# Reading substitutions in a nanobody against a helix-hairpin-helix protein

The target is a protein containing a helix-hairpin-helix DNA-binding motif (class 1), from an unclassified member of candidate division NC10. The sequence used may be just one domain of it. The binding site combines a helical face with an extended stretch near the N-terminus and a nearby loop.

Target sequence: MRAEAPTPIKVDLNQAGVEELGRLPGITPSLAERIARNRPYRKLDDLVTRKVLGKKQFARIRELVLVNRGSQ

Starting nanobody sequence: QVQLQESGGGLVQAGGSLRLSCAASGSIYSIALMGWYRQAPGKQRELVAHSYRYAPDEYADSVKGRFTISRDNAKNTVYLQMNSLKPEDTAVYYCNAIIRPRNGEFYLYWGQGTQVTVSS

Structure prediction before any mutation:
């Protein structure tokens, strides 16, 4: 029934759309909107230290996200 | 490169149990999660359970206390033990996984699905 090409996952916390954020495991549409509302992020830990996500929510996604600094 | 193969589905009476398996094969550097989704006719695919590398297991509310996800890291295999089955659990069950096949990006993979039918 389904032969799907694999989908790459590497989500930029500052650039990704809400629908892309919502594809992250454990991220509901409302959490995706909260992530977008609290931009910008300087580092991944900002998600937890600024209470945007809980520690368990962050642990689910930490390998799948990045913060692009815009410089080398 | 990476394939997911489910097994263990079938027909079972209400109150019974089944154990689903999903083996990942191919080029596997690391696995961020493995999990199970299900889709009943006319309904959207829904999460059943996730086994995370760095977080506690996650379950849909409708299956908590009845279903248990587990994994065998040596075999890159995830299991779903389904107890106290109800007709409402009837669906095609899909394995998924987020896997890094080489030192690079993670990818989302899906299995082909296995039918579970629970009769009353």

Every structure and every change in binding here comes from computation, not experiment. Numbering runs sequentially along each chain, without an antibody scheme.

At the start, the nanobody's CDR3 runs along target residues P6 to I9 and reaches L64. CDR2 covers the target's K56, A59, R60 and E63, while CDR1 and CDR2 both touch its P25. All substitutions are in the nanobody. Each variant is built on and compared with the template, meaning the best design so far.

## N103S

N103 in CDR3 has no steady contact with the target. True or false: N103S would boost predicted affinity.

False; it stays about level, and the template is unchanged. Serine makes no steady contact either, so this exchange of small polar residues probably goes unnoticed by the target.

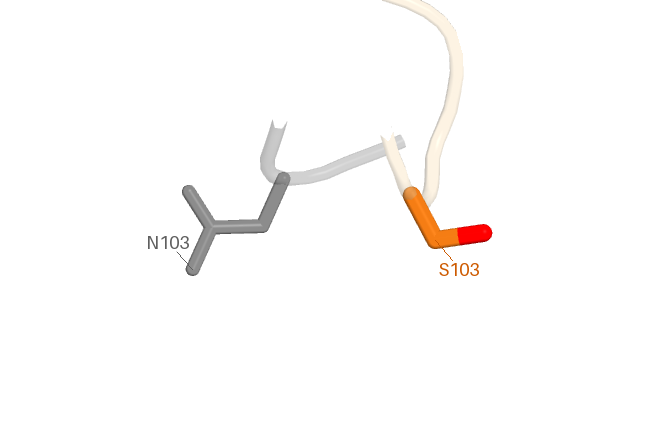
N103S, with no target residue near enough to draw; close-ups show old side chains in gray, new ones in orange and target residues in blue. The close-ups each come from a single predicted structure, whose polar contacts are dashed; the discussion ignores those that don't recur across predictions.

## F106L

F106 in CDR3 packs against target E63 and L64 and shares a backbone hydrogen bond with target I9. Is F106L favourable or unfavourable for predicted binding?

Strongly unfavourable, so it is dropped. The variant has no reliable pose from which to read contacts. In these surroundings, the smaller leucine may leave part of the helix uncovered.

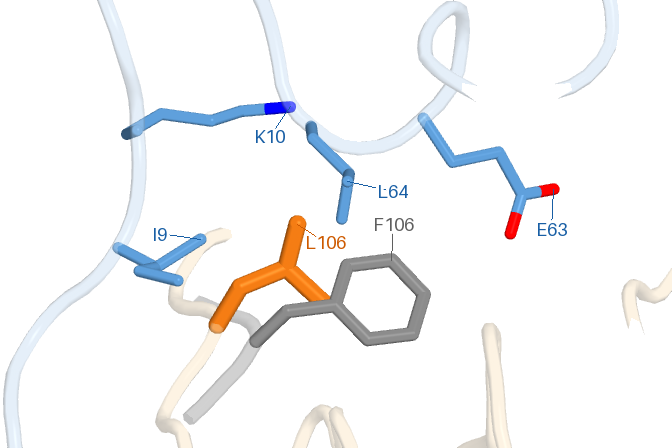
F106L beside target I9, K10, E63 and L64.

## A32P

A32 in CDR1 only grazes target E63 and L64. Can you tell whether A32P improves predicted affinity?

No, it drops sharply, and the template stays. No convincing complex emerges. Proline restricts the backbone and adds bulk, which this template may not accommodate.

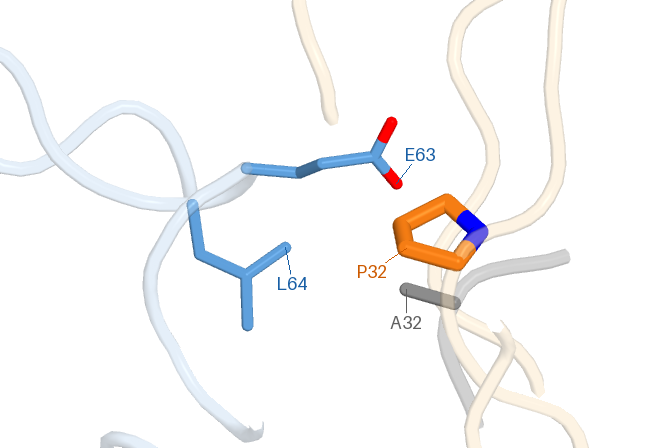
A32P beside target E63 and L64.

## I98W, F106W and L108W

In CDR3, I98 rests on target I9 and L64, and F106 on target E63 and L64. L108 touches target I9, and the backbones of F106 and L108 bond to target I9 and T7 respectively. Is the target predicted to be bound less tightly with tryptophan at all three positions?

Yes, far less tightly, and the variant is discarded. Its placement is uncertain. Three large rings could crowd the backbone pairing, though none can be blamed individually.

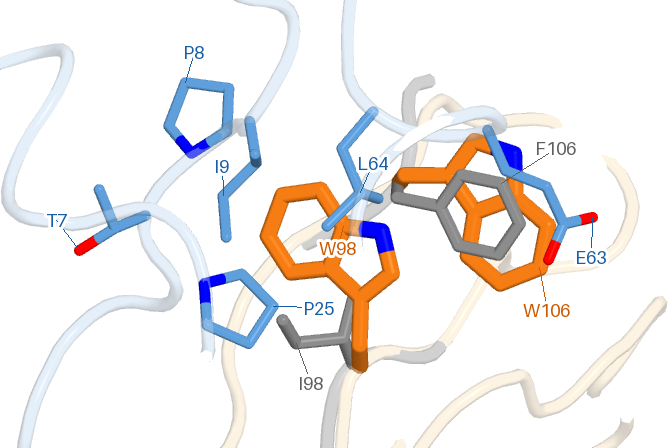
F106W and I98W laid onto the template's pose, near target T7, I9, P25, E63 and L64.

## L33Y, Y52F and I98V

L33 in CDR1 and Y52 in CDR2 both touch target P25. Y52 also meets target R60, and I98 meets target I9 and L64. Claim: the L33Y, Y52F, I98V variant and the template have similar predicted affinity. True or false?

False; the variant is predicted to bind far worse and is set aside. It finds no dependable pose. Adding a ring, removing a hydroxyl and shortening a side chain may together spoil the fit.

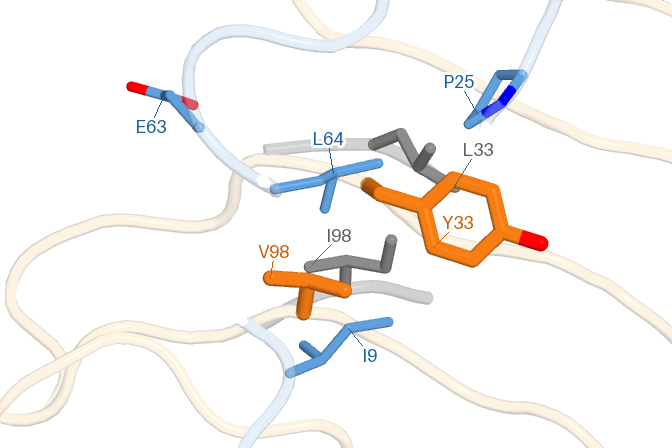
I98V and L33Y near target I9, P25, E63 and L64.

## Y52E, E58W and Y107L

In CDR2, Y52 packs against target P25 and R60, and E58 forms a salt bridge with that arginine. Y107 in CDR3 lies along target P6, T7 and P8. Do Y52E, E58W and Y107L leave predicted affinity intact?

No, it falls steeply, so the template stands. The complex cannot be modelled with confidence. Losing two aromatic surfaces and the original charge pair is a plausible combined cause.

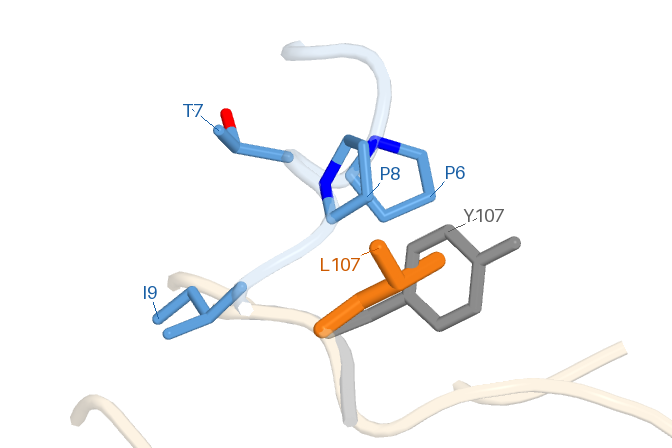
Y107L laid onto the template's pose beside target P6, T7, P8 and I9.

## P56W

P56 in CDR2 rests against target K56. True or false: P56W would raise predicted affinity.

False; it goes down a long way, and proline stays. No trustworthy pose results. Proline may help shape the CDR2 turn, or tryptophan may simply be too large here.

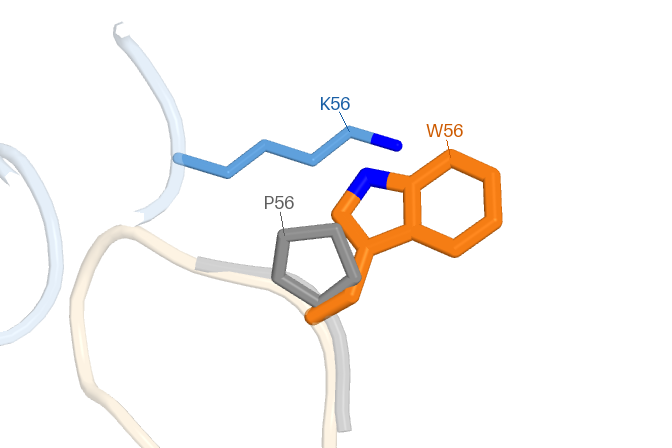
P56W beside target K56.

## A55W, E58Q and L108Q

A55 in CDR2 sits against target A59 and R60, and E58 pairs with that R60. L108 touches target I9 and makes a backbone bond to target T7. State whether A55W, E58Q and L108Q together help or hurt predicted binding.

They hurt it badly and are not kept. The binding geometry is unresolved. Crowding at 55, lost charge at 58 and a polar group beside the target's isoleucine could each contribute.

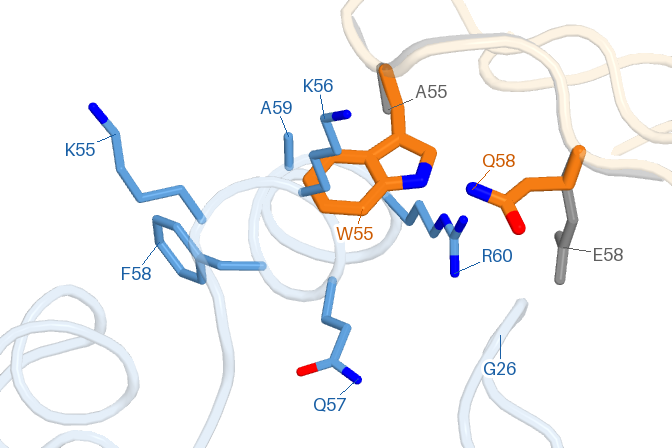
A55W and E58Q laid onto the template's pose, near target K56, A59 and R60.

## A32P, P101L and F106L

A32 brushes target E63 and L64, while F106 packs against both and bonds to the backbone of target I9. P101 in CDR3 has no steady contact. Would A32P, P101L and F106L together improve predicted affinity?

Yes, it improves, and this variant becomes the template. P32 now packs against target E63 and L64. L106 keeps the backbone bond and touches target I9 and L64, while L101 makes no steady contact. Elsewhere, the nanobody's R100 gains a hydrogen bond to the backbone of target E63. Its framework also engages target E4, through a salt bridge from R45 and a hydrogen bond from W110.

A32P and F106L each fare poorly alone, so context matters. Perhaps the smaller residue at 106 makes room for proline, which covers the surface the ring vacates. P101L may also relax CDR3, and the three contributions cannot be separated.

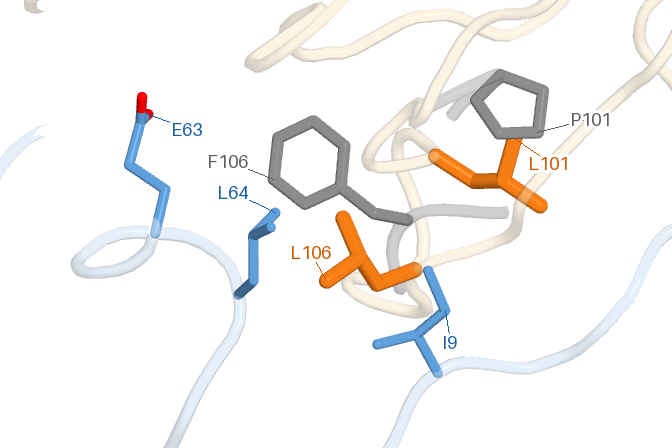
F106L and P101L with target I9, E63 and L64.

## Y52F, Y54R and L106R

Y52 touches target P25 and R60, and Y54 in CDR2 rests on target E63. L106 packs against target I9 and L64 and bonds to the I9 backbone. Is binding expected to be weaker after Y52F, Y54R and L106R?

Yes, much weaker, and the template is retained. There is no reliable pose to inspect. A charge at 106 between two hydrophobic target residues is a reasonable suspect, but this variant does not isolate it.

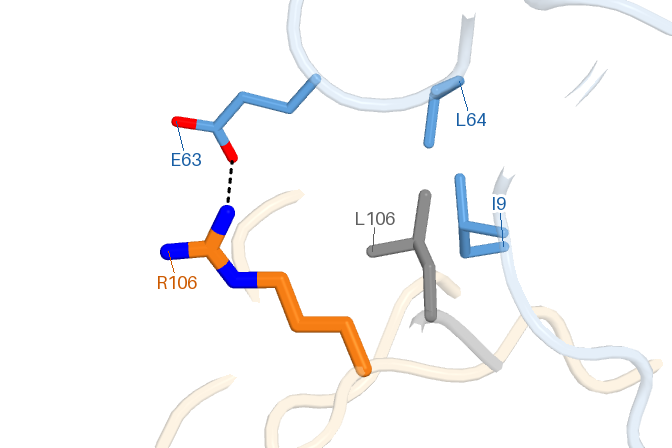
L106R beside target I9, E63 and L64.

## Y29S, S30G and P32N

In CDR1, Y29 has no steady contact, S30 skims target E63, and P32 packs against target E63 and L64. Claim: Y29S, S30G and P32N leave predicted binding about equal to the template's. True or false?

False; it is far worse, and the variant is dropped. Its position on the target is uncertain. Gaining glycine and losing proline could loosen the loop while removing nonpolar packing.

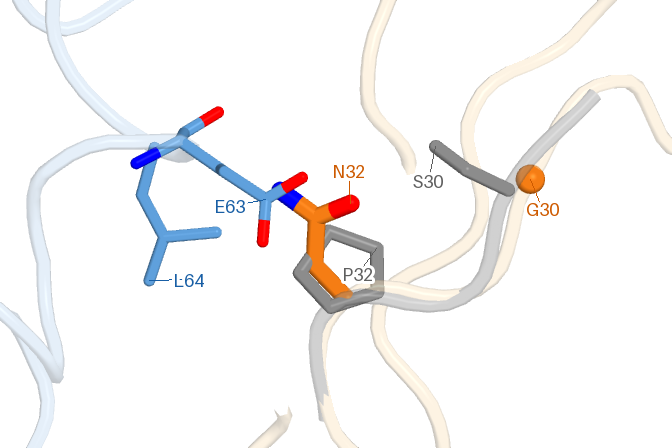
P32N and S30G laid onto the template's pose beside target E63 and L64.

## L33I

L33 packs against target P25. Does L33I preserve predicted affinity?

No, it drops greatly, so leucine stays. I33 touches target L64 instead of P25. The nanobody's P32 loses its packing on target L64, and its A55 loses target R60. Isoleucine is the same size as leucine but branches closer to the backbone, which seems enough to disturb neighbouring contacts.

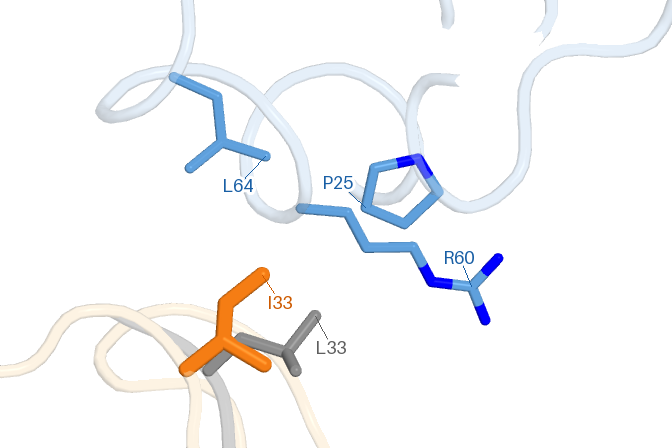
L33I near target P25, R60 and L64.

## L106V

L106 lies against target I9 and L64, with a backbone bond to I9. True or false: L106V would strengthen predicted binding.

False; it weakens severely, and the template stays. No credible pose is found. Valine is hydrophobic too, but may be too short to reach both target side chains.

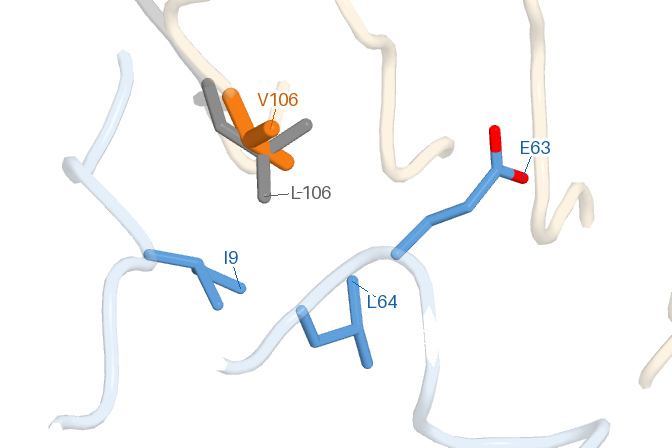
L106V beside target I9, E63 and L64.

## E58V

In this template, E58 makes only light contact with target R60. Is E58V favourable or unfavourable for predicted binding?

Very unfavourable, and it is not kept. The variant cannot be placed confidently. So faint a contact hardly explains the loss, although a negative charge near the arginine may matter even without close pairing.

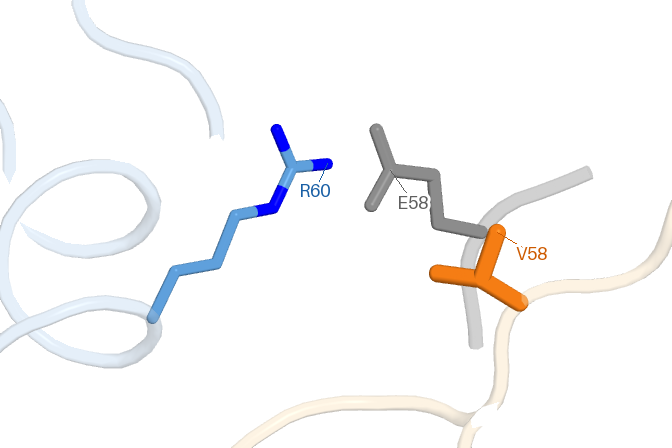
E58V beside target R60.

## Y107K

Y107 covers target P6, T7 and P8. Can you say whether Y107K improves predicted affinity?

No, it falls heavily, and tyrosine remains. The model settles on no dependable pose. Aromatic rings pack well against prolines, and a flexible, charged lysine probably cannot supply that flat surface.

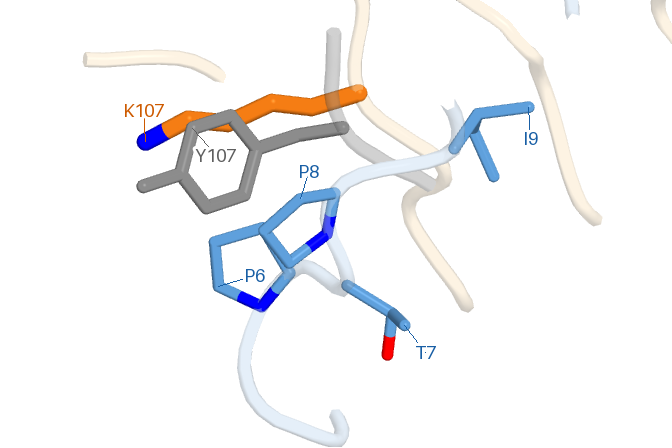
Y107K beside target P6, T7, P8 and I9.

## Y54R

Y54 rests on target E63. Is the target predicted to be bound less tightly after Y54R?

No, more tightly, and this variant becomes the template. R54 keeps the packing and adds a salt bridge to target E63. The nanobody's Q112 gains contact with target A3, while its P56 loses target K56.

Arginine probably suits this position because its long chain can lie against the glutamate while its tip pairs with the charge. The earlier loss with Y52F, Y54R and L106R therefore seems to depend on one or both accompanying substitutions.

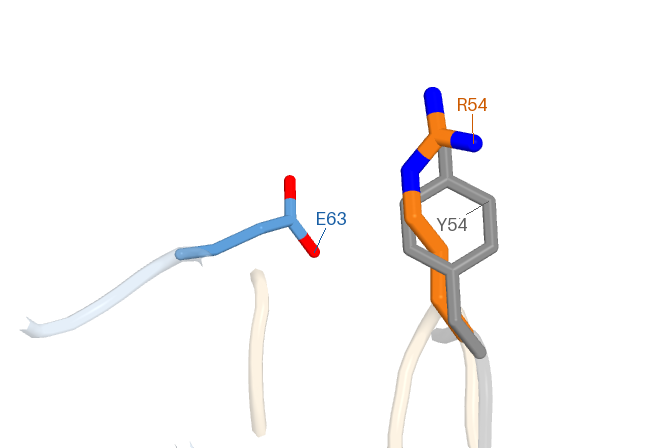
Y54R beside target E63.

## P32A, R54Y and L106F

P32 packs against target E63 and L64, and R54 touches and forms a salt bridge with that E63. L106 meets target I9 and L64 and bonds to the I9 backbone. Claim: P32A, R54Y and L106F give about the same predicted affinity as the template. True or false?

False; it is far lower, so the template stands. A32 only grazes the helix, and Y54 packs without a salt bridge. F106 keeps the backbone bond and touches target I9, E63 and L64. The nanobody's I98 gains target P25, but its R100 loses the bond to target E63 and its Q112 loses target A3.

This variant is the starting sequence plus P101L, so that substitution alone cannot account for the template's advantage.

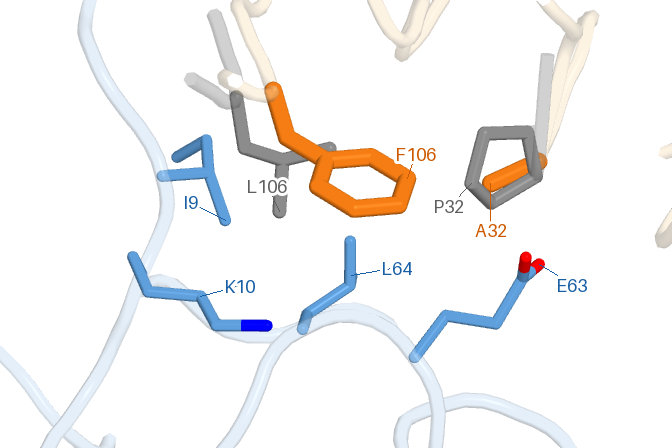
L106F and P32A near target I9, K10, E63 and L64.

## What this target wants from a binder

The best design carries A32P, Y54R, P101L and F106L. It has a confidently modelled interface and is predicted to bind far better than the starting nanobody.

Final nanobody sequence: QVQLQESGGGLVQAGGSLRLSCAASGSIYSIPLMGWYRQAPGKQRELVAHSYRRAPDEYADSVKGRFTISRDNAKNTVYLQMNSLKPEDTAVYYCNAIIRLRNGELYLYWGQGTQVTVSS

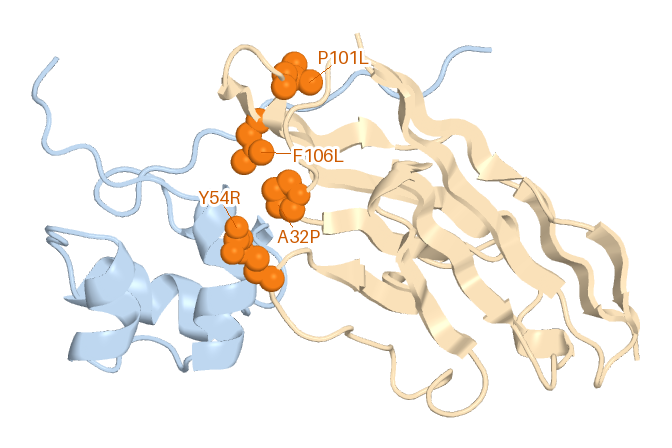
The final complex, with the target in pale blue, the nanobody in pale orange and side chains that differ from the start as orange spheres.

Along the target's N-terminal stretch, the predictions favor a CDR3 that pairs backbone to backbone, with L106 bonding to target I9 and L108 to target T7. The nanobody's aromatic Y107 and Y109 cover this proline-rich segment. Its framework extends the interface, with R45 and W110 at target E4 and Q112 at target R2 and A3.

Around target I9, P25 and L64, they favor closely fitted nonpolar side chains: the nanobody's P32, L33, I98 and L106. P32 and L106 are best taken together, along with L101, since neither helps alone.

On the helix, they favor complementary charges. The nanobody's R53 and R54 pair with target E63, whose backbone also bonds to R100. Its E58 pairs with target R60, flanked by Y52 and the small A55.

The predictions argue against isoleucine at nanobody position 33, valine at 58 or 106, tryptophan at 56 and lysine at 107. Loading the interface with several large rings also fares poorly. Above all, they favor judging a substitution together with its neighbours, because the same change can lose in one setting and belong to a better design in another.